Biochemist: The target is a plasmid stabilization system protein from Verrucomicrobiota: MKPIGVHAEAMEELADAMAFYESRAAGLGIDLQEKVDAAFARIQQSPEAWPPHKRGRFRKFFVERFPYVVFYLELPESILIVAIAHASRRPDYWTRRRVAE

The starting antibody, numbered sequentially along each chain, is: VH: DVQLQESGPSLVKPSQTLSLTCSVTGDSKSGGEWSWIRKFPGNRLEYMGYVNLNGEAAYNPSLKSRISITRDTSKNQYYLDLNSVTTEDTATYYCANLFLDYWGQGTLVTVSA VL: DIVLTQSPATLSVTPGNSVSLSCRASQSVSFFLHWYQQKSHESPRLLIKYVSIRASGIPSRFRGRGRGTRFRLSINSVETEDFGMYFCQQNKGSPWTFGGGTKLEIK

Structural biologist: Every structure and binding outcome here is computed rather than measured.

Biochemist: What does VL F31N do? That CDR-L1 phenylalanine rests against target I4 and F40.

Structural biologist: Predicted binding is weaker, so the parent sequence stays. No reliable pose emerges, but a small polar amide probably suits those hydrophobic neighbours poorly.

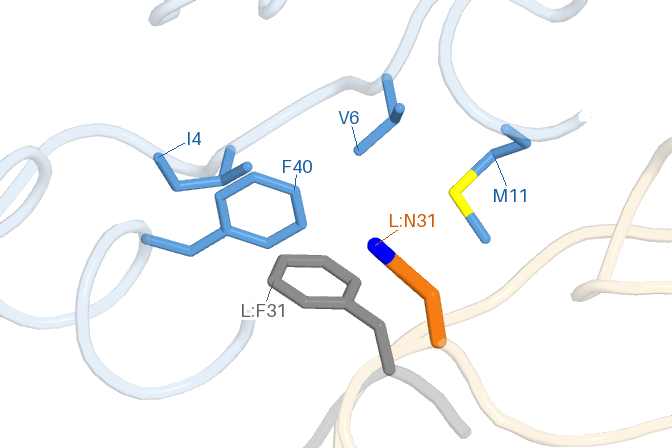
VL F31N is shown near target I4, V6, M11 and F40, with the old side chain gray, the new one orange and target residues blue. These views use one predicted model apiece and draw its polar contacts as dashes; some don't hold up in repeat predictions, and the text doesn't count them.

Biochemist: And VL N91Q, in CDR-L3? The asparagine's backbone hydrogen-bonds to target Q33.

Structural biologist: The predicted effect is positive, and this becomes the parent sequence. Glutamine keeps the same backbone bond, so the contacts leave the gain unexplained.

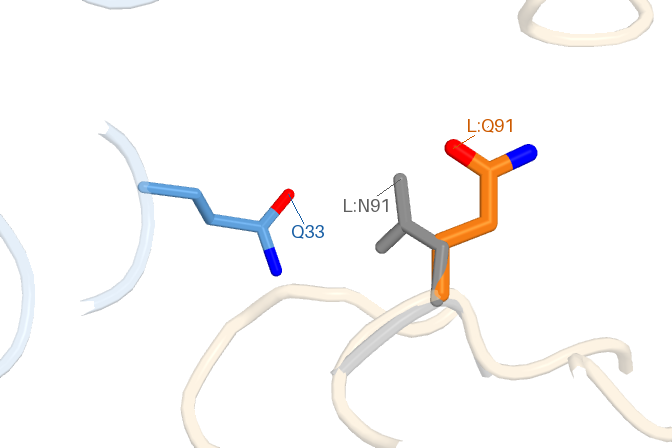
VL N91Q is shown beside target Q33.

Biochemist: What about VL F31K, again replacing the ring against target I4 and F40?

Structural biologist: It scores far below the parent sequence and is dropped. The complex cannot be modelled with confidence; placing a charge against a nonpolar patch is likely costly.

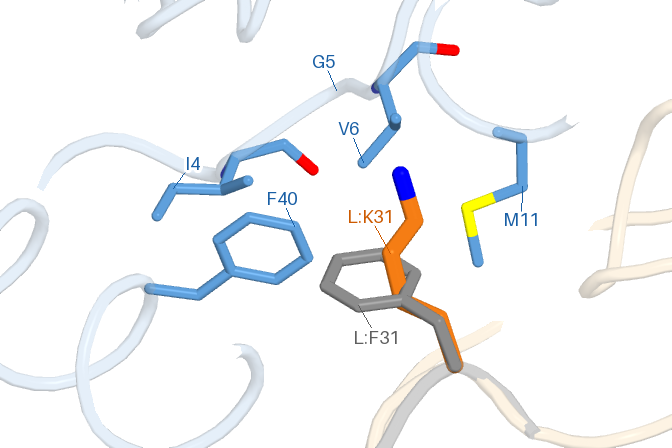
VL F31K is overlaid on the parent sequence's pose, near target I4, V6, M11 and F40.

Biochemist: How does VH L53M fare? This CDR-H2 leucine touches target S23.

Structural biologist: Predicted binding is about the same, so leucine stays. Methionine also meets S23, suggesting either nonpolar chain serves, though VL R67 loses contact with target P3 and VL W96 with target I30.

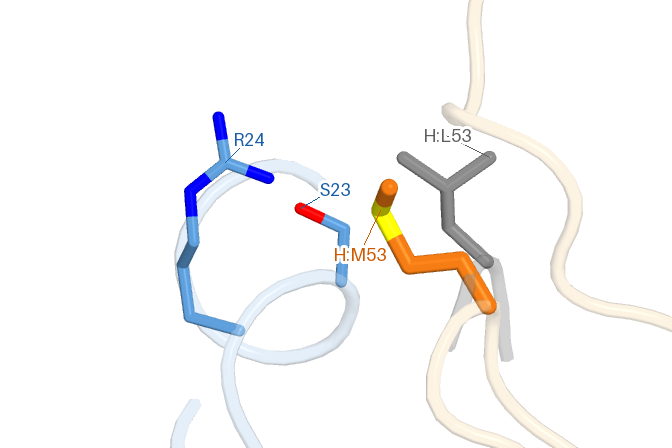
VH L53M is shown with target S23 and R24.

Biochemist: Next is VH L53I/F99Y. The leucine meets target S23, and the CDR-H3 phenylalanine lies against target M18 and A19.

Structural biologist: The predicted effect is neutral, and neither change is kept. Both new residues retain those partners, as fits such conservative substitutions. VL R67 again leaves target P3.

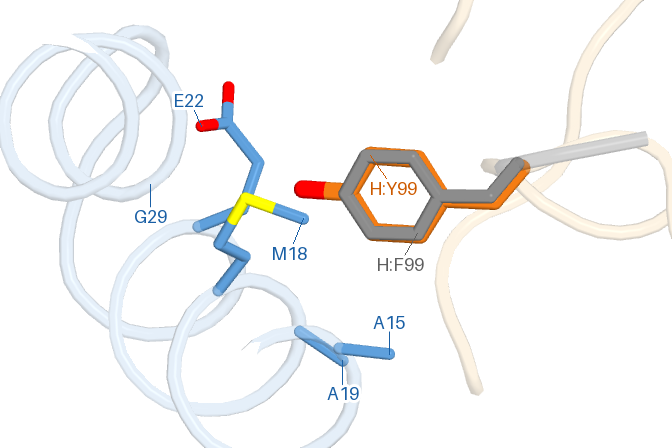
VH F99Y is shown among target A15, M18, A19 and E22.

Biochemist: What happens with VL F31T, at the phenylalanine touching target I4 and F40?

Structural biologist: That is expected to reduce affinity sharply, so the parent sequence stands. The pose is uncertain, but threonine is probably too short and polar to cover the patch.

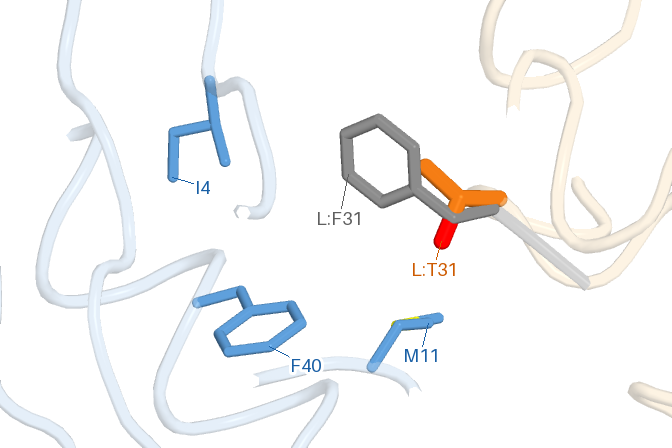
VL F31T is superimposed on the parent sequence's pose, beside target I4, M11 and F40.

Biochemist: And VL Y50L? This CDR-L2 tyrosine lies against target M11 and A15.

Structural biologist: Predicted binding is much weaker, and tyrosine stays. There is no trustworthy pose to inspect. Since leucine is hydrophobic too, this helix face may need the ring's breadth or reach.

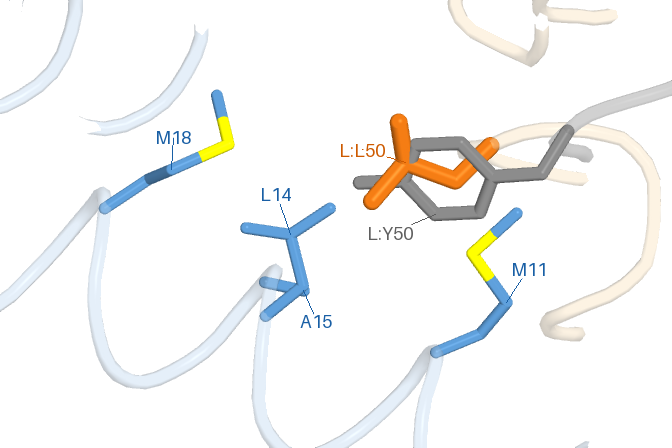
VL Y50L is shown with target M11, L14, A15 and M18.

Biochemist: What about VH L98F, where a CDR-H3 leucine touches target E22?

Structural biologist: This design scores far above the parent sequence and replaces it. Phenylalanine still meets E22, and its broad face may fill the space better. Neighbouring contacts shift: VH F99 trades target A19 for A15, VH E33 moves its packing from target S23 to E22, and VH N54 loses a hydrogen bond to target R24's backbone.

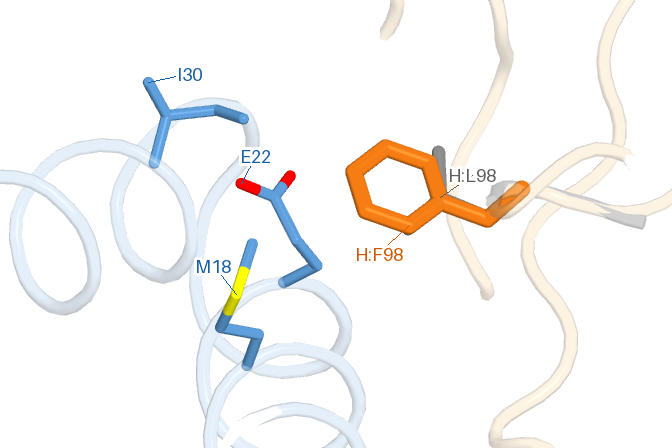
VH L98F is shown near target M18, E22 and I30.

Biochemist: Then comes VH E33V/VL F31M. The CDR-H1 glutamate touches target E22 and hydrogen-bonds to target S23's backbone, while the phenylalanine now contacts just target I4.

Structural biologist: The pair is expected to enhance affinity, and both changes enter the parent sequence. Valine sits against E22 and S23, while methionine reaches target V6, M11 and F40. VH N52 and N54 gain hydrogen bonds to the target backbone at S23 and R24, though N54 loses its bond to S23. Removing an acid beside E22 may ease repulsion, and flexible methionine may fit the hydrophobic patch, but neither can be credited separately.

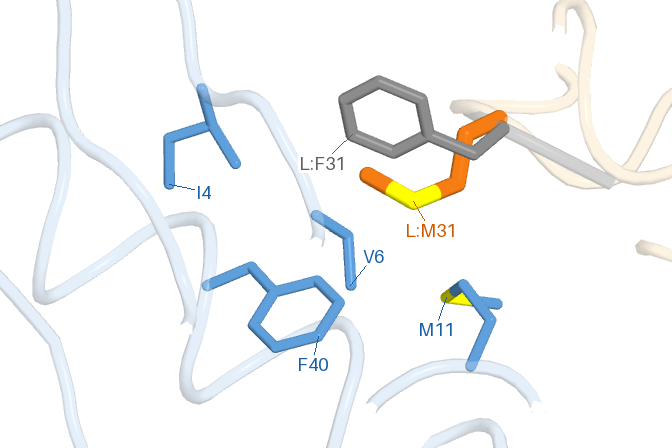
VL F31M is shown among target I4, V6, M11 and F40.

Biochemist: What does VL S30Y do? The CDR-L1 serine hydrogen-bonds to target D37.

Structural biologist: The predicted effect is strongly negative, so serine stays. Tyrosine leans on D37 without the hydrogen bond, and VL M31 loses target V6. The bulky ring probably cannot place its hydroxyl where serine does.

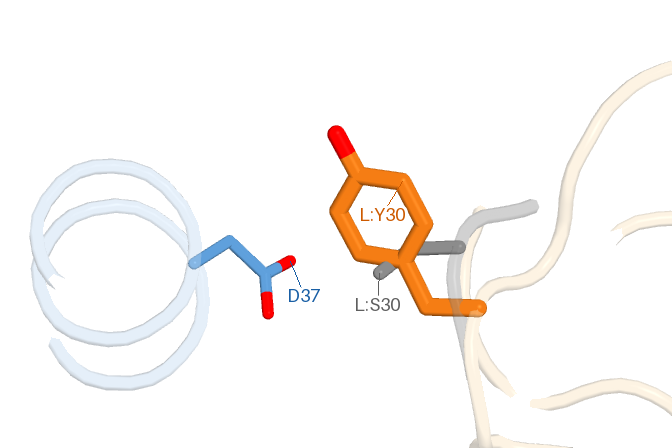
VL S30Y is shown beside target D37.

Biochemist: And VH F98W, enlarging the ring against target E22?

Structural biologist: It scores level with the parent sequence and is not adopted. Tryptophan spreads across target M18, A19, E22, G29 and I30, while VH Y50 loses its bond to target G27's backbone. That loss may offset the wider coverage.

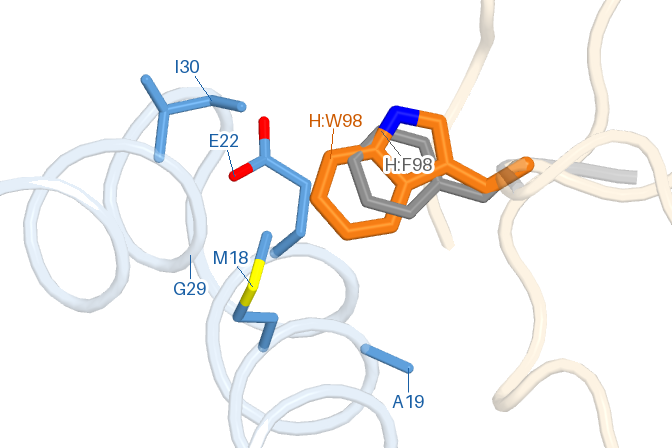
VH F98W is shown with target M18, A19, E22, G29 and I30.

Biochemist: How about VH N54S? This CDR-H2 asparagine hydrogen-bonds to target R24's backbone.

Structural biologist: Predicted binding is essentially unchanged, and asparagine remains. Serine only grazes target S23 and R24, and VH N52 loses its bond to S23's backbone, so these particular bonds seem dispensable.

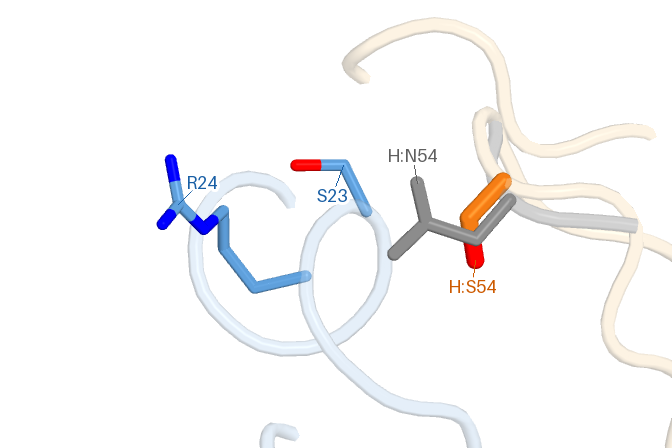
VH N54S is shown near target S23 and R24.

Biochemist: What about VH F99G, removing the ring that covers target A15, M18 and A19?

Structural biologist: The predicted effect is neutral, and the parent sequence holds. Glycine makes no lasting contact, but VH F98 takes up M18 and A19, and VH G31's backbone bonds to target S23. Those neighbours may compensate.

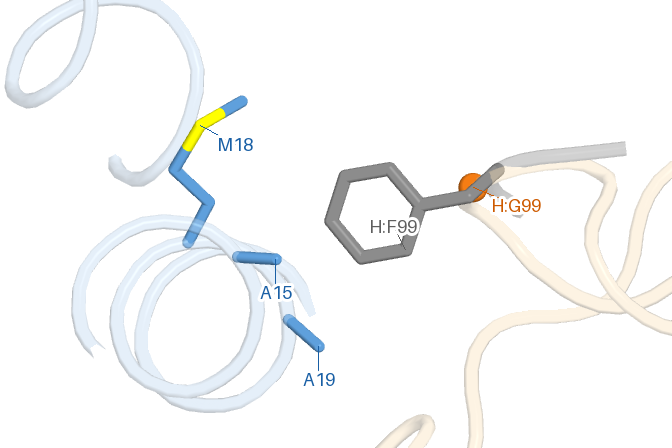
VH F99G is shown with target A15, M18 and A19.

Biochemist: And VH N52H? This CDR-H2 asparagine nestles against target S23 and hydrogen-bonds to the backbone there and at target E22.

Structural biologist: It is expected to reduce affinity greatly, and is discarded. Histidine keeps the E22 bond and touches target A26, but loses S23, as does the packing of VH V33 and L53. The larger ring probably unsettles the fit around the helix end.

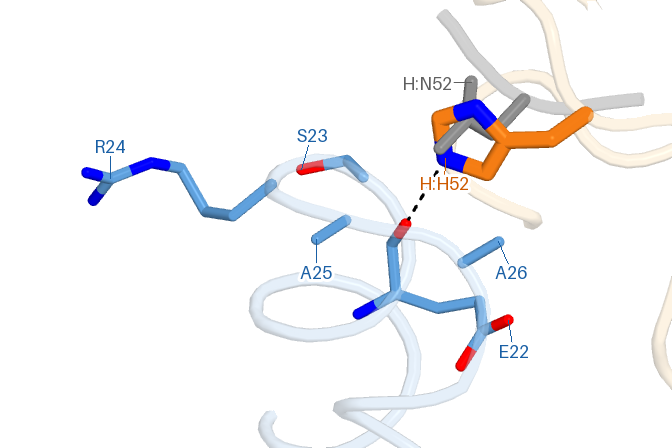
VH N52H is shown beside target residues E22 through A26.

Biochemist: What does VH S30G do? That CDR-H1 serine just brushes target A19.

Structural biologist: It scores about even with the parent sequence and is not kept. Glycine is equally marginal there, so the hydroxyl probably contributes little.

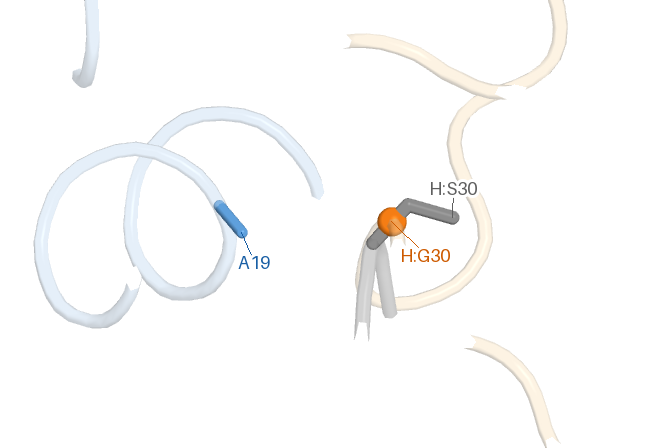
VH S30G is shown near target A19.

Biochemist: Which design is best overall?

Structural biologist: The one carrying VH E33V/L98F and VL F31M/N91Q, with a confidently modelled interface and much stronger predicted binding than the start. Its sequence is: VH: DVQLQESGPSLVKPSQTLSLTCSVTGDSKSGGVWSWIRKFPGNRLEYMGYVNLNGEAAYNPSLKSRISITRDTSKNQYYLDLNSVTTEDTATYYCANFFLDYWGQGTLVTVSA VL: DIVLTQSPATLSVTPGNSVSLSCRASQSVSMFLHWYQQKSHESPRLLIKYVSIRASGIPSRFRGRGRGTRFRLSINSVETEDFGMYFCQQQKGSPWTFGGGTKLEIK

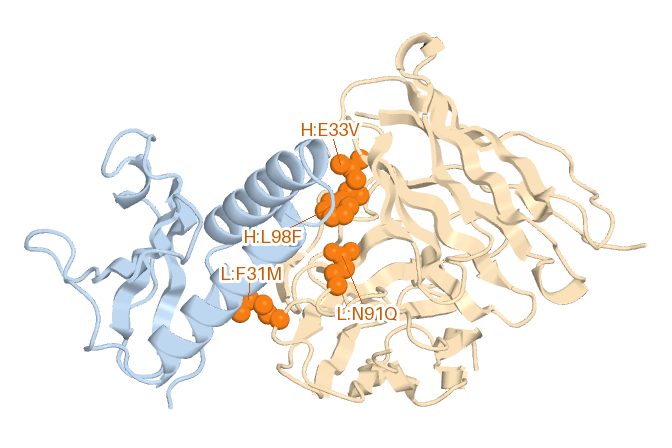
The final complex is shown with the target pale blue, the binder pale orange and the side chains that differ from the start as orange spheres.

Biochemist: So what does this target want from a binder?

Structural biologist: The predictions favor a sizeable nonpolar side chain at VL 31, methionine or phenylalanine, for the patch around target F40, and tyrosine at VL 50 against target M11. They favor an aromatic at VH 98 against target E22, where tryptophan offers no advantage over phenylalanine. Compact hydrogen-bonding residues suit VL 30, with serine facing target D37, and VH 52, with asparagine reading the target backbone at E22 and S23.

Glutamine is favored at VL 91, while valine at VH 33 has support only alongside VL M31. VL K49 and K92 form modelled salt bridges to target E12 and D37, but their importance is untested. VH 30, 53, 54 and 99 tolerate the changes tried.

The predictions argue against polar or charged residues at VL 31, leucine at VL 50, and rings in place of the small hydrogen-bonding side chains at VL 30 and VH 52.